# Mutations in a helical minibinder against a DUF4326 protein

The target is a DUF4326 domain-containing protein from Rhodobacterales, possibly represented here by a single domain. Its binding site is formed mostly by loops and is rich in arginine.

Target sequence: MTPRRIHWTRFEGKLPAGAKSIARPSRWGNPFRIGDPHPDHGHPMTRDDVVDLFADWIGRPEQQALRSLARPALAGHDLACSCPDGARCHGDGWLALLAAPDDGA

Starting minibinder, 74 residues: SRMRRQMRMIIKAMKETDDPRHVMEEGESVVKKMRKKAAAEGSKKAMREIRNFVRRLKRLHKRAVARRRRALAQ

A model of the two together, with the target as the first chain:
């Protein structure tokens, strides 16, 4: 089965079996926070902004160590976060990364 | 009750968080499920409690957002 991004919060019971949380304060969390100033433009970041920034950021050479840790921990698991079903999420970035071969950091 | 415990946990989280939009998202998810259950049971009392909780959560969220902005300004 192909891993999915699933909705779960700490207030709604235990994490589904086989899933891994990527929500803050986990090291897999999105460092870009909705509502904080955009690093390049200054405006409060939207959901689209934080997702786009995460996708670019996680692929940078500086995050190679984080990606190396993430692959054994997260590959093959559903990824849980508080984002609504159907909403864009930094988990989309993780899923795309983990689906690709680990040869072009 | 389980509902009231969840409400207390979310209120505490919003009062303490440095990431208020995340906690609000979590709270909204829980409220959606609480409303669905209260409607299915026809519980006017539960709906009133949920309404009061949402008002309080929104007020706490505004305070937490202001707190976060102040922290970013140093």
């Amino acid at each position: 089965m192909t891993p999915r991004r699933i909705h779960w919060t700490r207030f709604e019971g235990k994490l589904p079996a086989g899933a891994k949380s990527i929500a803050r304060p986990s090291r897999w969390g999105n460092p870009f926070r909705i509502g904080d100033p955009h690093p390049d433009h200054g405006h409060p970041m939207t959901r689209d902004d934080v997702v786009d920034l995460f996708a670019d950021w996680i692929g940078r050479p500086e995050q190679q160590a984080l990606r190396s840790l993430a692959r054994p921990a997260l590959a093959g698991h559903d990824l849980a976060c508080s984002c609504p079903d159907g909403a864009r999420c930094h988990g989309d970035g993780w899923l795309a990364l983990l689906a690709a071969p680990d040869d072009g950091a | 009750s389980r509902m009231r415990r969840q409400m207390r946990m979310i209120i505490k989280a919003m009062k303490e968080t440095d990431d208020p939009r995340h906690v609000m998202e979590e709270g909204e998810s829980v409220v959606k499920k609480m409303r669905k259950k209260a409607a299915a049971e026809g519980s006017k009392k539960a709906m009133r409690e949920i309404r009061n909780f949402v008002r309080r959560l929104k007020r706490l969220h505004k305070r937490a957002v202001a707190r976060r902005r102040r922290a970013l300004a140093q």

Target residues His7, Thr9, Arg10, Phe11 and Glu12 make up one stretch of the site. Arg24, Arg33, Ile34, Asp36, Pro37, Arg47 and the Ser82–Pro84 loop complete it. The binder meets this surface with three helices and the loop following helix 1.

All structures and binding effects are model predictions, and experiments might show otherwise. Each step mutates the current lead, meaning the best design so far, and is compared with it.

## Step 1: His22→Lys

With His22→Lys in binder helix 2, predicted affinity decreases sharply. The histidine hydrogen-bonds to target Ser82, whereas the variant cannot be placed reliably. An added positive charge near target Arg24 may be unfavorable in this sequence, but the cause is uncertain. His22 stays.

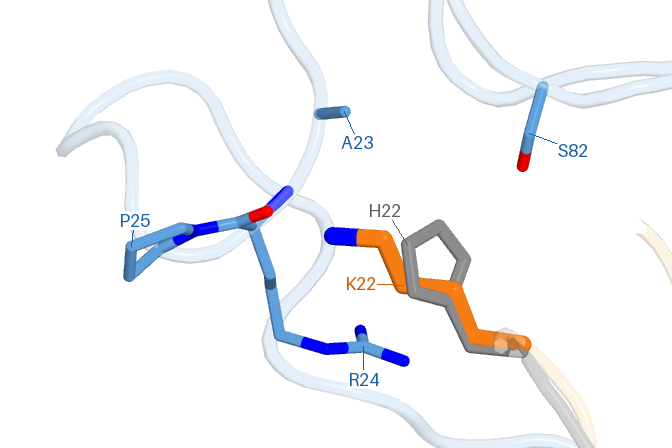
His22→Lys overlaid on the earlier pose near target Arg24 and Ser82, with the old side chain gray, the new one orange and target residues blue. Throughout, dashed lines are the polar contacts of just the one model drawn; the text counts only contacts that most of the models share.

## Step 2: Ile10→Tyr

Ile10→Tyr, in helix 1, causes a large decrease in predicted affinity. The isoleucine lies against target Phe11, and no dependable binding mode emerges with tyrosine. A bulky ring with a polar tip may fit this hydrophobic contact poorly. Ile10 is retained.

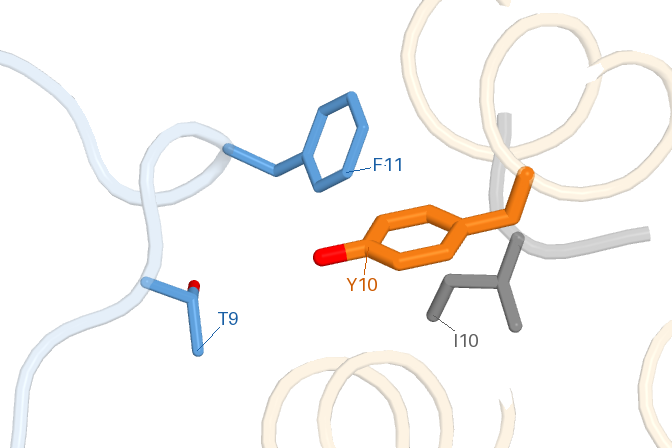
Ile10→Tyr beside target Thr9 and Phe11.

## Step 3: Val30→Asp

After Val30→Asp in helix 2, predicted affinity decreases steeply. Valine rests against target Glu12, so aspartate would bring like charges together, and it also favors helices poorly. Either could explain why the variant's position is unresolved. The lead keeps Val30.

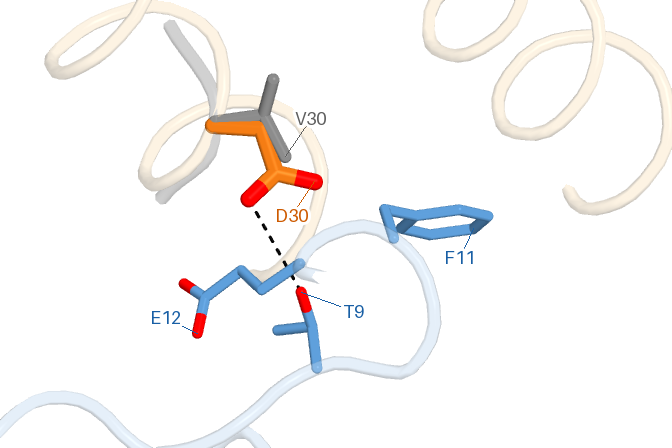
Val30→Asp near target Thr9, Phe11 and Glu12.

## Step 4: His22→Glu

His22→Glu leaves predicted affinity about the same. The hydrogen bond to target Ser82 gives way to a salt bridge with Arg24. Binder Ala13 and Val30 gain contact with Phe11, and Glu26 with Ser82, but binder Asp18 loses its backbone hydrogen bond to Arg33 and Glu25 disengages from Ser82. Gains and losses appear to cancel, and the lead is unchanged.

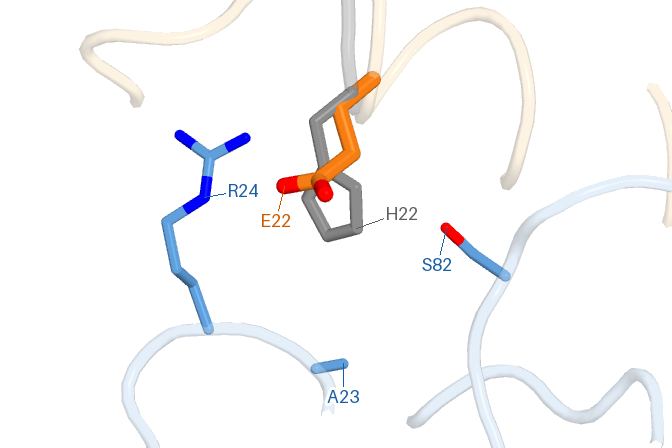
His22→Glu with target Ala23, Arg24 and Ser82.

## Step 5: Glu26→Leu/Leu72→Ala

Together, Glu26→Leu and Leu72→Ala strongly decrease predicted affinity. In helix 2, Glu26 nestles against target Thr9, Arg10 and Phe11 and forms a salt bridge with Arg10. In helix 3, Leu72 covers target Asp36 and Pro37. The variant, which has no trustworthy pose, gives up both a charge and nonpolar bulk, and their effects cannot be separated. Both mutations are dropped.

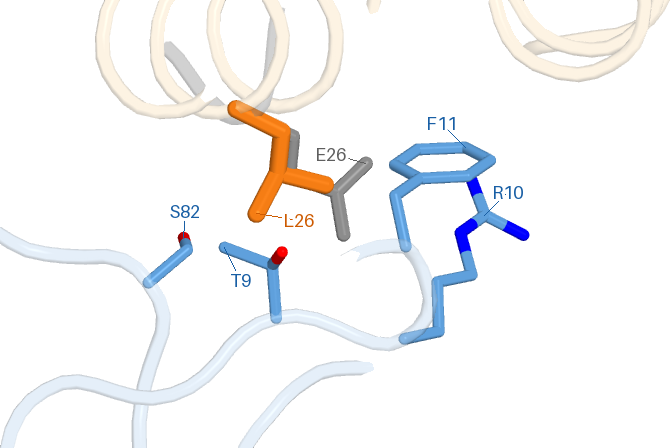
Glu26→Leu overlaid on the earlier pose, with target Thr9, Arg10, Phe11 and Ser82.

## Step 6: Asp19→Val

Predicted affinity with Asp19→Val decreases markedly. This binder loop aspartate pairs with target Arg24 and leans against Arg33. Valine offers neither arginine a countercharge, a plausible reason why the complex becomes uncertain. Asp19 remains.

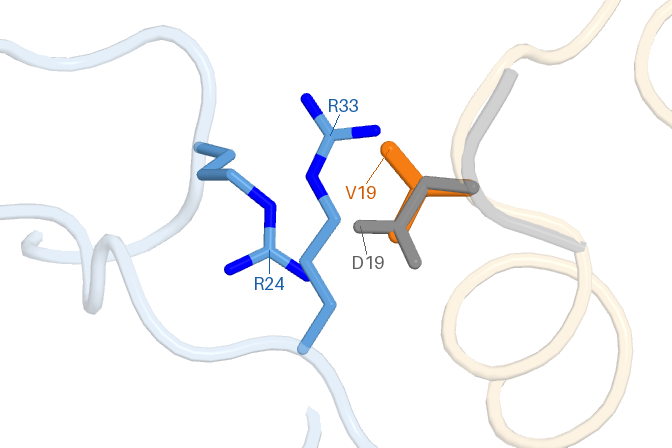
Asp19→Val overlaid on the earlier pose, near target Arg24 and Arg33.

## Step 7: Gln6→Val

Gln6→Val, in helix 1, increases predicted affinity. Glutamine hydrogen-bonds to the backbone of target Phe11, while valine only grazes that residue. The contacts do not explain the gain, although a small nonpolar group may suit the edge of the patch formed by binder Met9 and Ile10. This variant becomes the current lead.

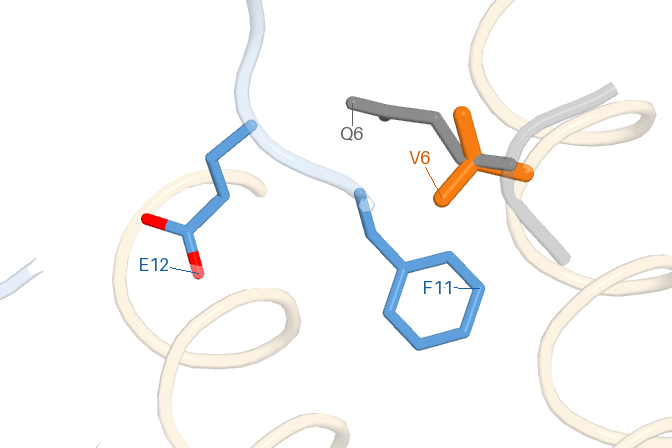
Gln6→Val next to target Phe11 and Glu12.

## Step 8: Arg68→Lys

When Arg68→Lys is made in helix 3, predicted affinity decreases. Both side chains form a salt bridge with target Asp36 and approach the like charge of Arg33, but only arginine lies against Arg33. Binder Asp19 gains a salt bridge to Arg33, while Glu25 loses its close fit with Ser82 and Pro84. Arginine's broad, flat guanidinium group may supply something beyond charge. Arg68 is kept.

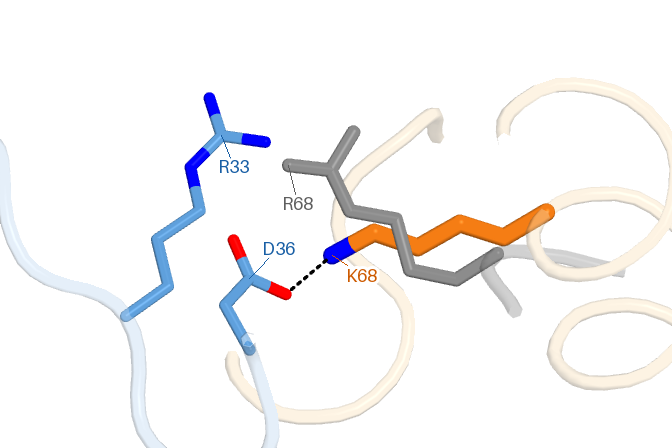
Arg68→Lys with target Arg33 and Asp36.

## Step 9: Met9→Ile/Glu25→Met

The pair Met9→Ile/Glu25→Met produces a large decrease in predicted affinity. Met9, in helix 1, contacts target Phe11. Glu25, in helix 2, forms a salt bridge with target Arg47, hydrogen-bonds to Ser82 and fits against Ser82 and Pro84. The variant finds no reliable placement. Losing the carboxylate is a plausible cause, but the branched isoleucine could also contribute. Neither mutation is adopted.

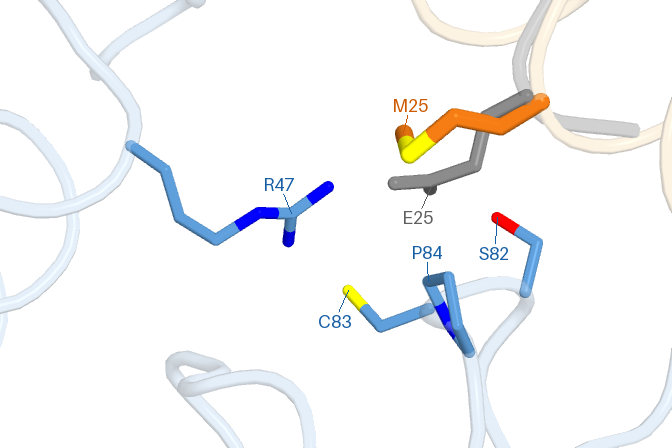
Glu25→Met near target Arg47, Ser82, Cys83 and Pro84.

## Step 10: Glu26→Ile

With Glu26→Ile, predicted affinity decreases sharply. Isoleucine cannot reproduce the salt bridge to target Arg10, and the binding mode is again unresolved. This single mutation suggests that hydrophobic bulk is a poor substitute for glutamate, even beside Phe11. Glu26 stays.

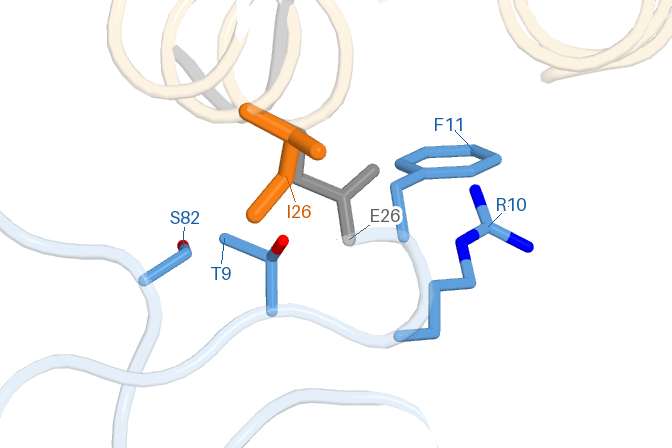
Glu26→Ile overlaid on the earlier pose, beside target Thr9, Arg10, Phe11 and Ser82.

## Step 11: Arg21→His/His22→Lys

Combining Arg21→His and His22→Lys in helix 2 increases predicted affinity. His21 touches target Ile34, as the arginine does. Lys22 gives up the hydrogen bond to Ser82 and lies along target Arg24, close to the like charge of Arg10.

The same lysine is strongly unfavorable in step 1, so its effect seems to depend on context. Removing the neighboring positive charge may make it tolerable, but Val6 is also new since then, and neither mutation can be credited alone. Both join Val6 in the current lead.

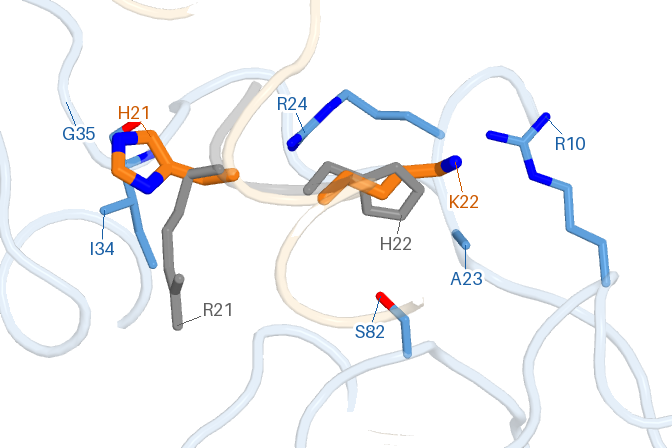
Arg21→His/His22→Lys with target Arg10, Arg24, Ile34 and Ser82.

## Step 12: Lys22→Gln

Lys22→Gln makes little difference to predicted affinity. Glutamine removes the like-charge approach to target Arg10 and trades lysine's contact along Arg24 for a hydrogen bond to that residue's backbone. Binder Glu25 also gains a hydrogen bond to the backbone of target Cys83. A positive charge at position 22 thus appears dispensable, but the new bonds bring no clear benefit, and Lys22 remains.

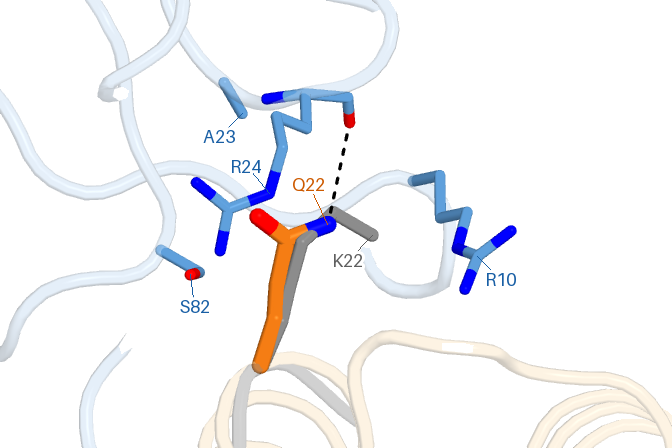
Lys22→Gln near target Arg10, Arg24 and Ser82.

## Step 13: Ser29→Leu/Arg68→Leu

For Ser29→Leu/Arg68→Leu, the decrease in predicted affinity is large. Ser29, in helix 2, hydrogen-bonds to target His7 and Glu12, and Arg68 pairs with target Asp36. Leucine can do neither, and the variant cannot be positioned with confidence. Either loss might be responsible, and the lead is unchanged.

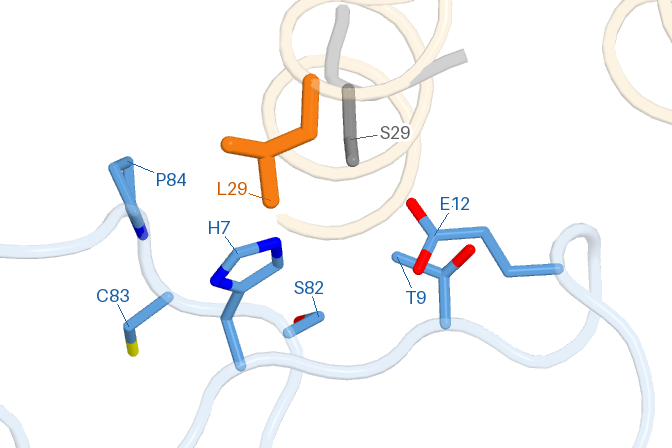
Ser29→Leu among target His7, Thr9, Glu12 and Ser82–Pro84.

## Step 14: Arg68→Tyr

Arg68→Tyr greatly decreases predicted affinity. Tyrosine touches and hydrogen-bonds to target Asp36, but the salt bridge and the contact with Arg33 disappear, and binder Leu72 comes away from Asp36. Relief from the like charge of Arg33 apparently does not compensate. Together with step 8, this suggests that both charge and shape matter here, and Arg68 is retained.

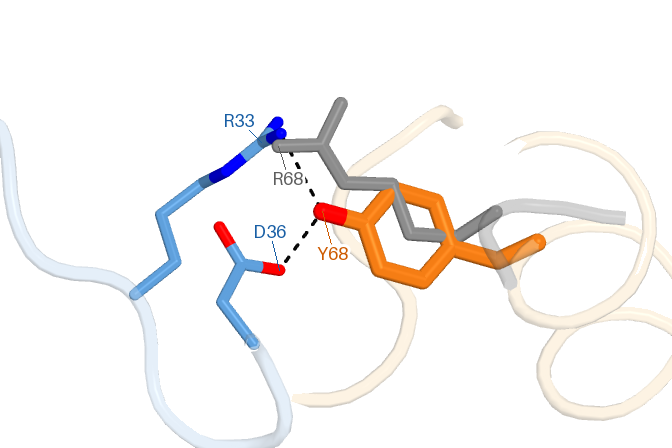
Arg68→Tyr beside target Arg33 and Asp36.

## Step 15: Glu25→Phe

After Glu25→Phe, predicted affinity decreases steeply. The ring settles against target Ile34 and Arg47, giving up the salt bridge to Arg47 and the contacts with Ser82 and Pro84. Nonpolar contact seems unable to replace a carboxylate that serves both a charged partner and a hydroxyl. Glu25 is kept.

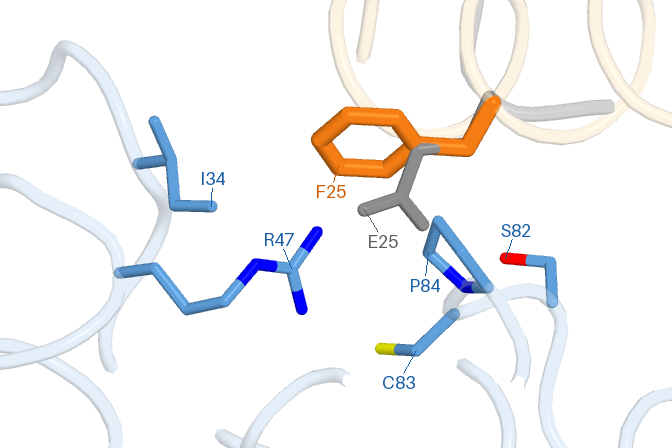
Glu25→Phe with target Ile34, Arg47 and Ser82–Pro84.

## Step 16: Glu26→Asn/Leu72→Pro

Glu26→Asn with Leu72→Pro brings a large decrease in predicted affinity. The binder adopts a different pose. Asn26, no longer at target Thr9–Phe11, hydrogen-bonds to the backbone of Gly35 and touches Pro37, while Pro72 leaves Asp36 and just brushes Phe11. The lost charge, a proline disturbing helix 3, or both could drive the shift. Neither mutation is carried forward.

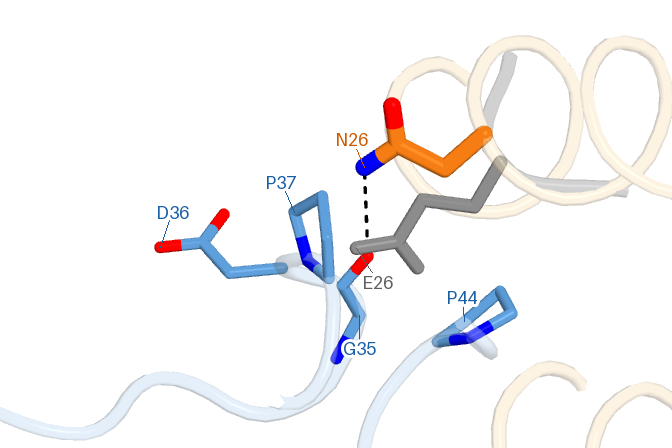
Glu26→Asn near target Gly35, Asp36, Pro37 and Pro44, with the earlier binder overlaid on the new pose.

## Step 17: Glu26→Asp

With Glu26→Asp, predicted affinity decreases strongly. Aspartate still touches target Thr9 and Phe11, but it hydrogen-bonds to Ser82 and no longer engages Arg10. Binder Lys22 also loses its close fit with Arg24, as does Glu25 with Ser82. Since the charge is preserved, glutamate's extra methylene probably provides necessary reach. Glu26 remains.

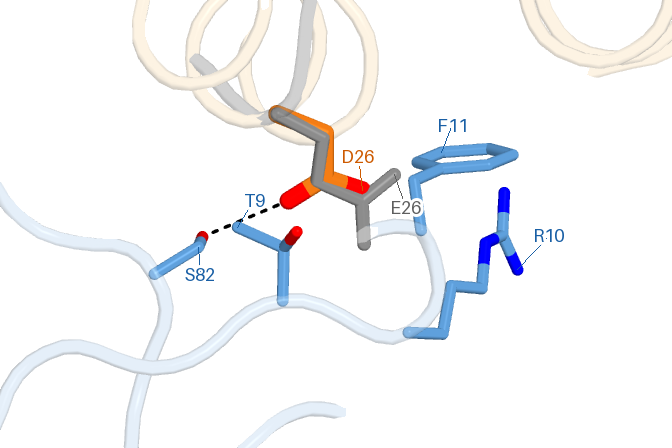
Glu26→Asp with target Thr9, Arg10, Phe11 and Ser82.

## Step 18: Val6→Gln/His21→Leu

Under Val6→Gln/His21→Leu, predicted affinity decreases sharply. Gln6 restores the hydrogen bond to the backbone of target Phe11, and Leu21 maintains contact with Ile34. Binder Lys22 switches from lying along Arg24 to bonding with its backbone, and Glu26 gains contact with Ser82 while losing its close fit against Arg10. These modest shifts do not clearly account for so large an effect. Reversing step 7 may contribute, but the mutations are not separated here, and both are discarded.

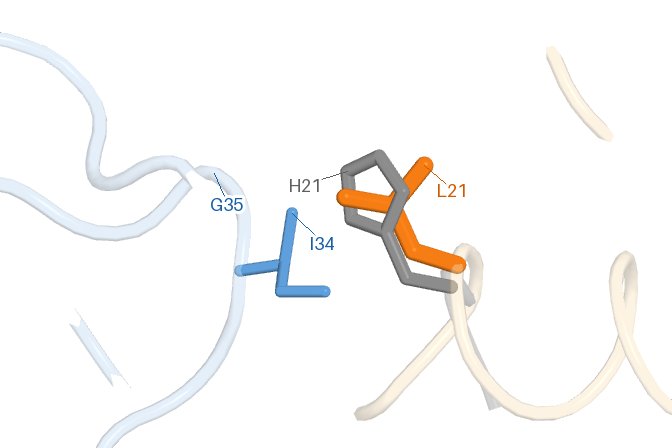
His21→Leu next to target Ile34 and Gly35.

## The resulting design

The best design is the lead from step 11, carrying Gln6→Val/Arg21→His/His22→Lys. Its predicted affinity is far higher than that of the starting binder, and its interface is modelled with confidence.

Final sequence: SRMRRVMRMIIKAMKETDDPHKVMEEGESVVKKMRKKAAAEGSKKAMREIRNFVRRLKRLHKRAVARRRRALAQ

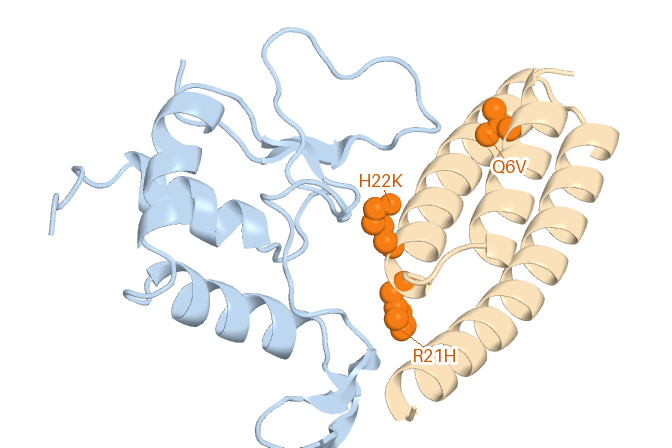
The whole final complex, with the target pale blue, the binder pale orange and side chains that differ from the start as orange spheres.

## What the target wants from a binder

The predictions favor acidic binder residues facing the target's arginines: Asp19 at Arg24, Glu25 at Arg47 and Ser82, and Glu26 at Arg10. Length appears to count as well as charge, since even aspartate fails to replace Glu26. Binder position 68 prefers arginine over lysine or tyrosine for meeting target Asp36 and Arg33.

Around target Phe11, the predictions favor aliphatic side chains, with isoleucine over tyrosine at binder position 10 and valine over glutamine at position 6. Uncharged Val30 suits the spot beside target Glu12. Binder Met9, Ser29 and Leu72 also contact the target, but are mutated only in pairs, so their individual importance is unknown. The Asp18–Arg33 and Lys33–Glu12 salt bridges, binder to target, persist but are untested.

Position 22 accepts several polar side chains depending on context, and lysine is favored only in the design that also has Val6 and His21. The main changes to avoid are hydrophobic replacements for the interface acids, a bulky ring at position 10 and an acid facing target Glu12. An added hydrogen bond or salt bridge does not by itself ensure higher predicted affinity.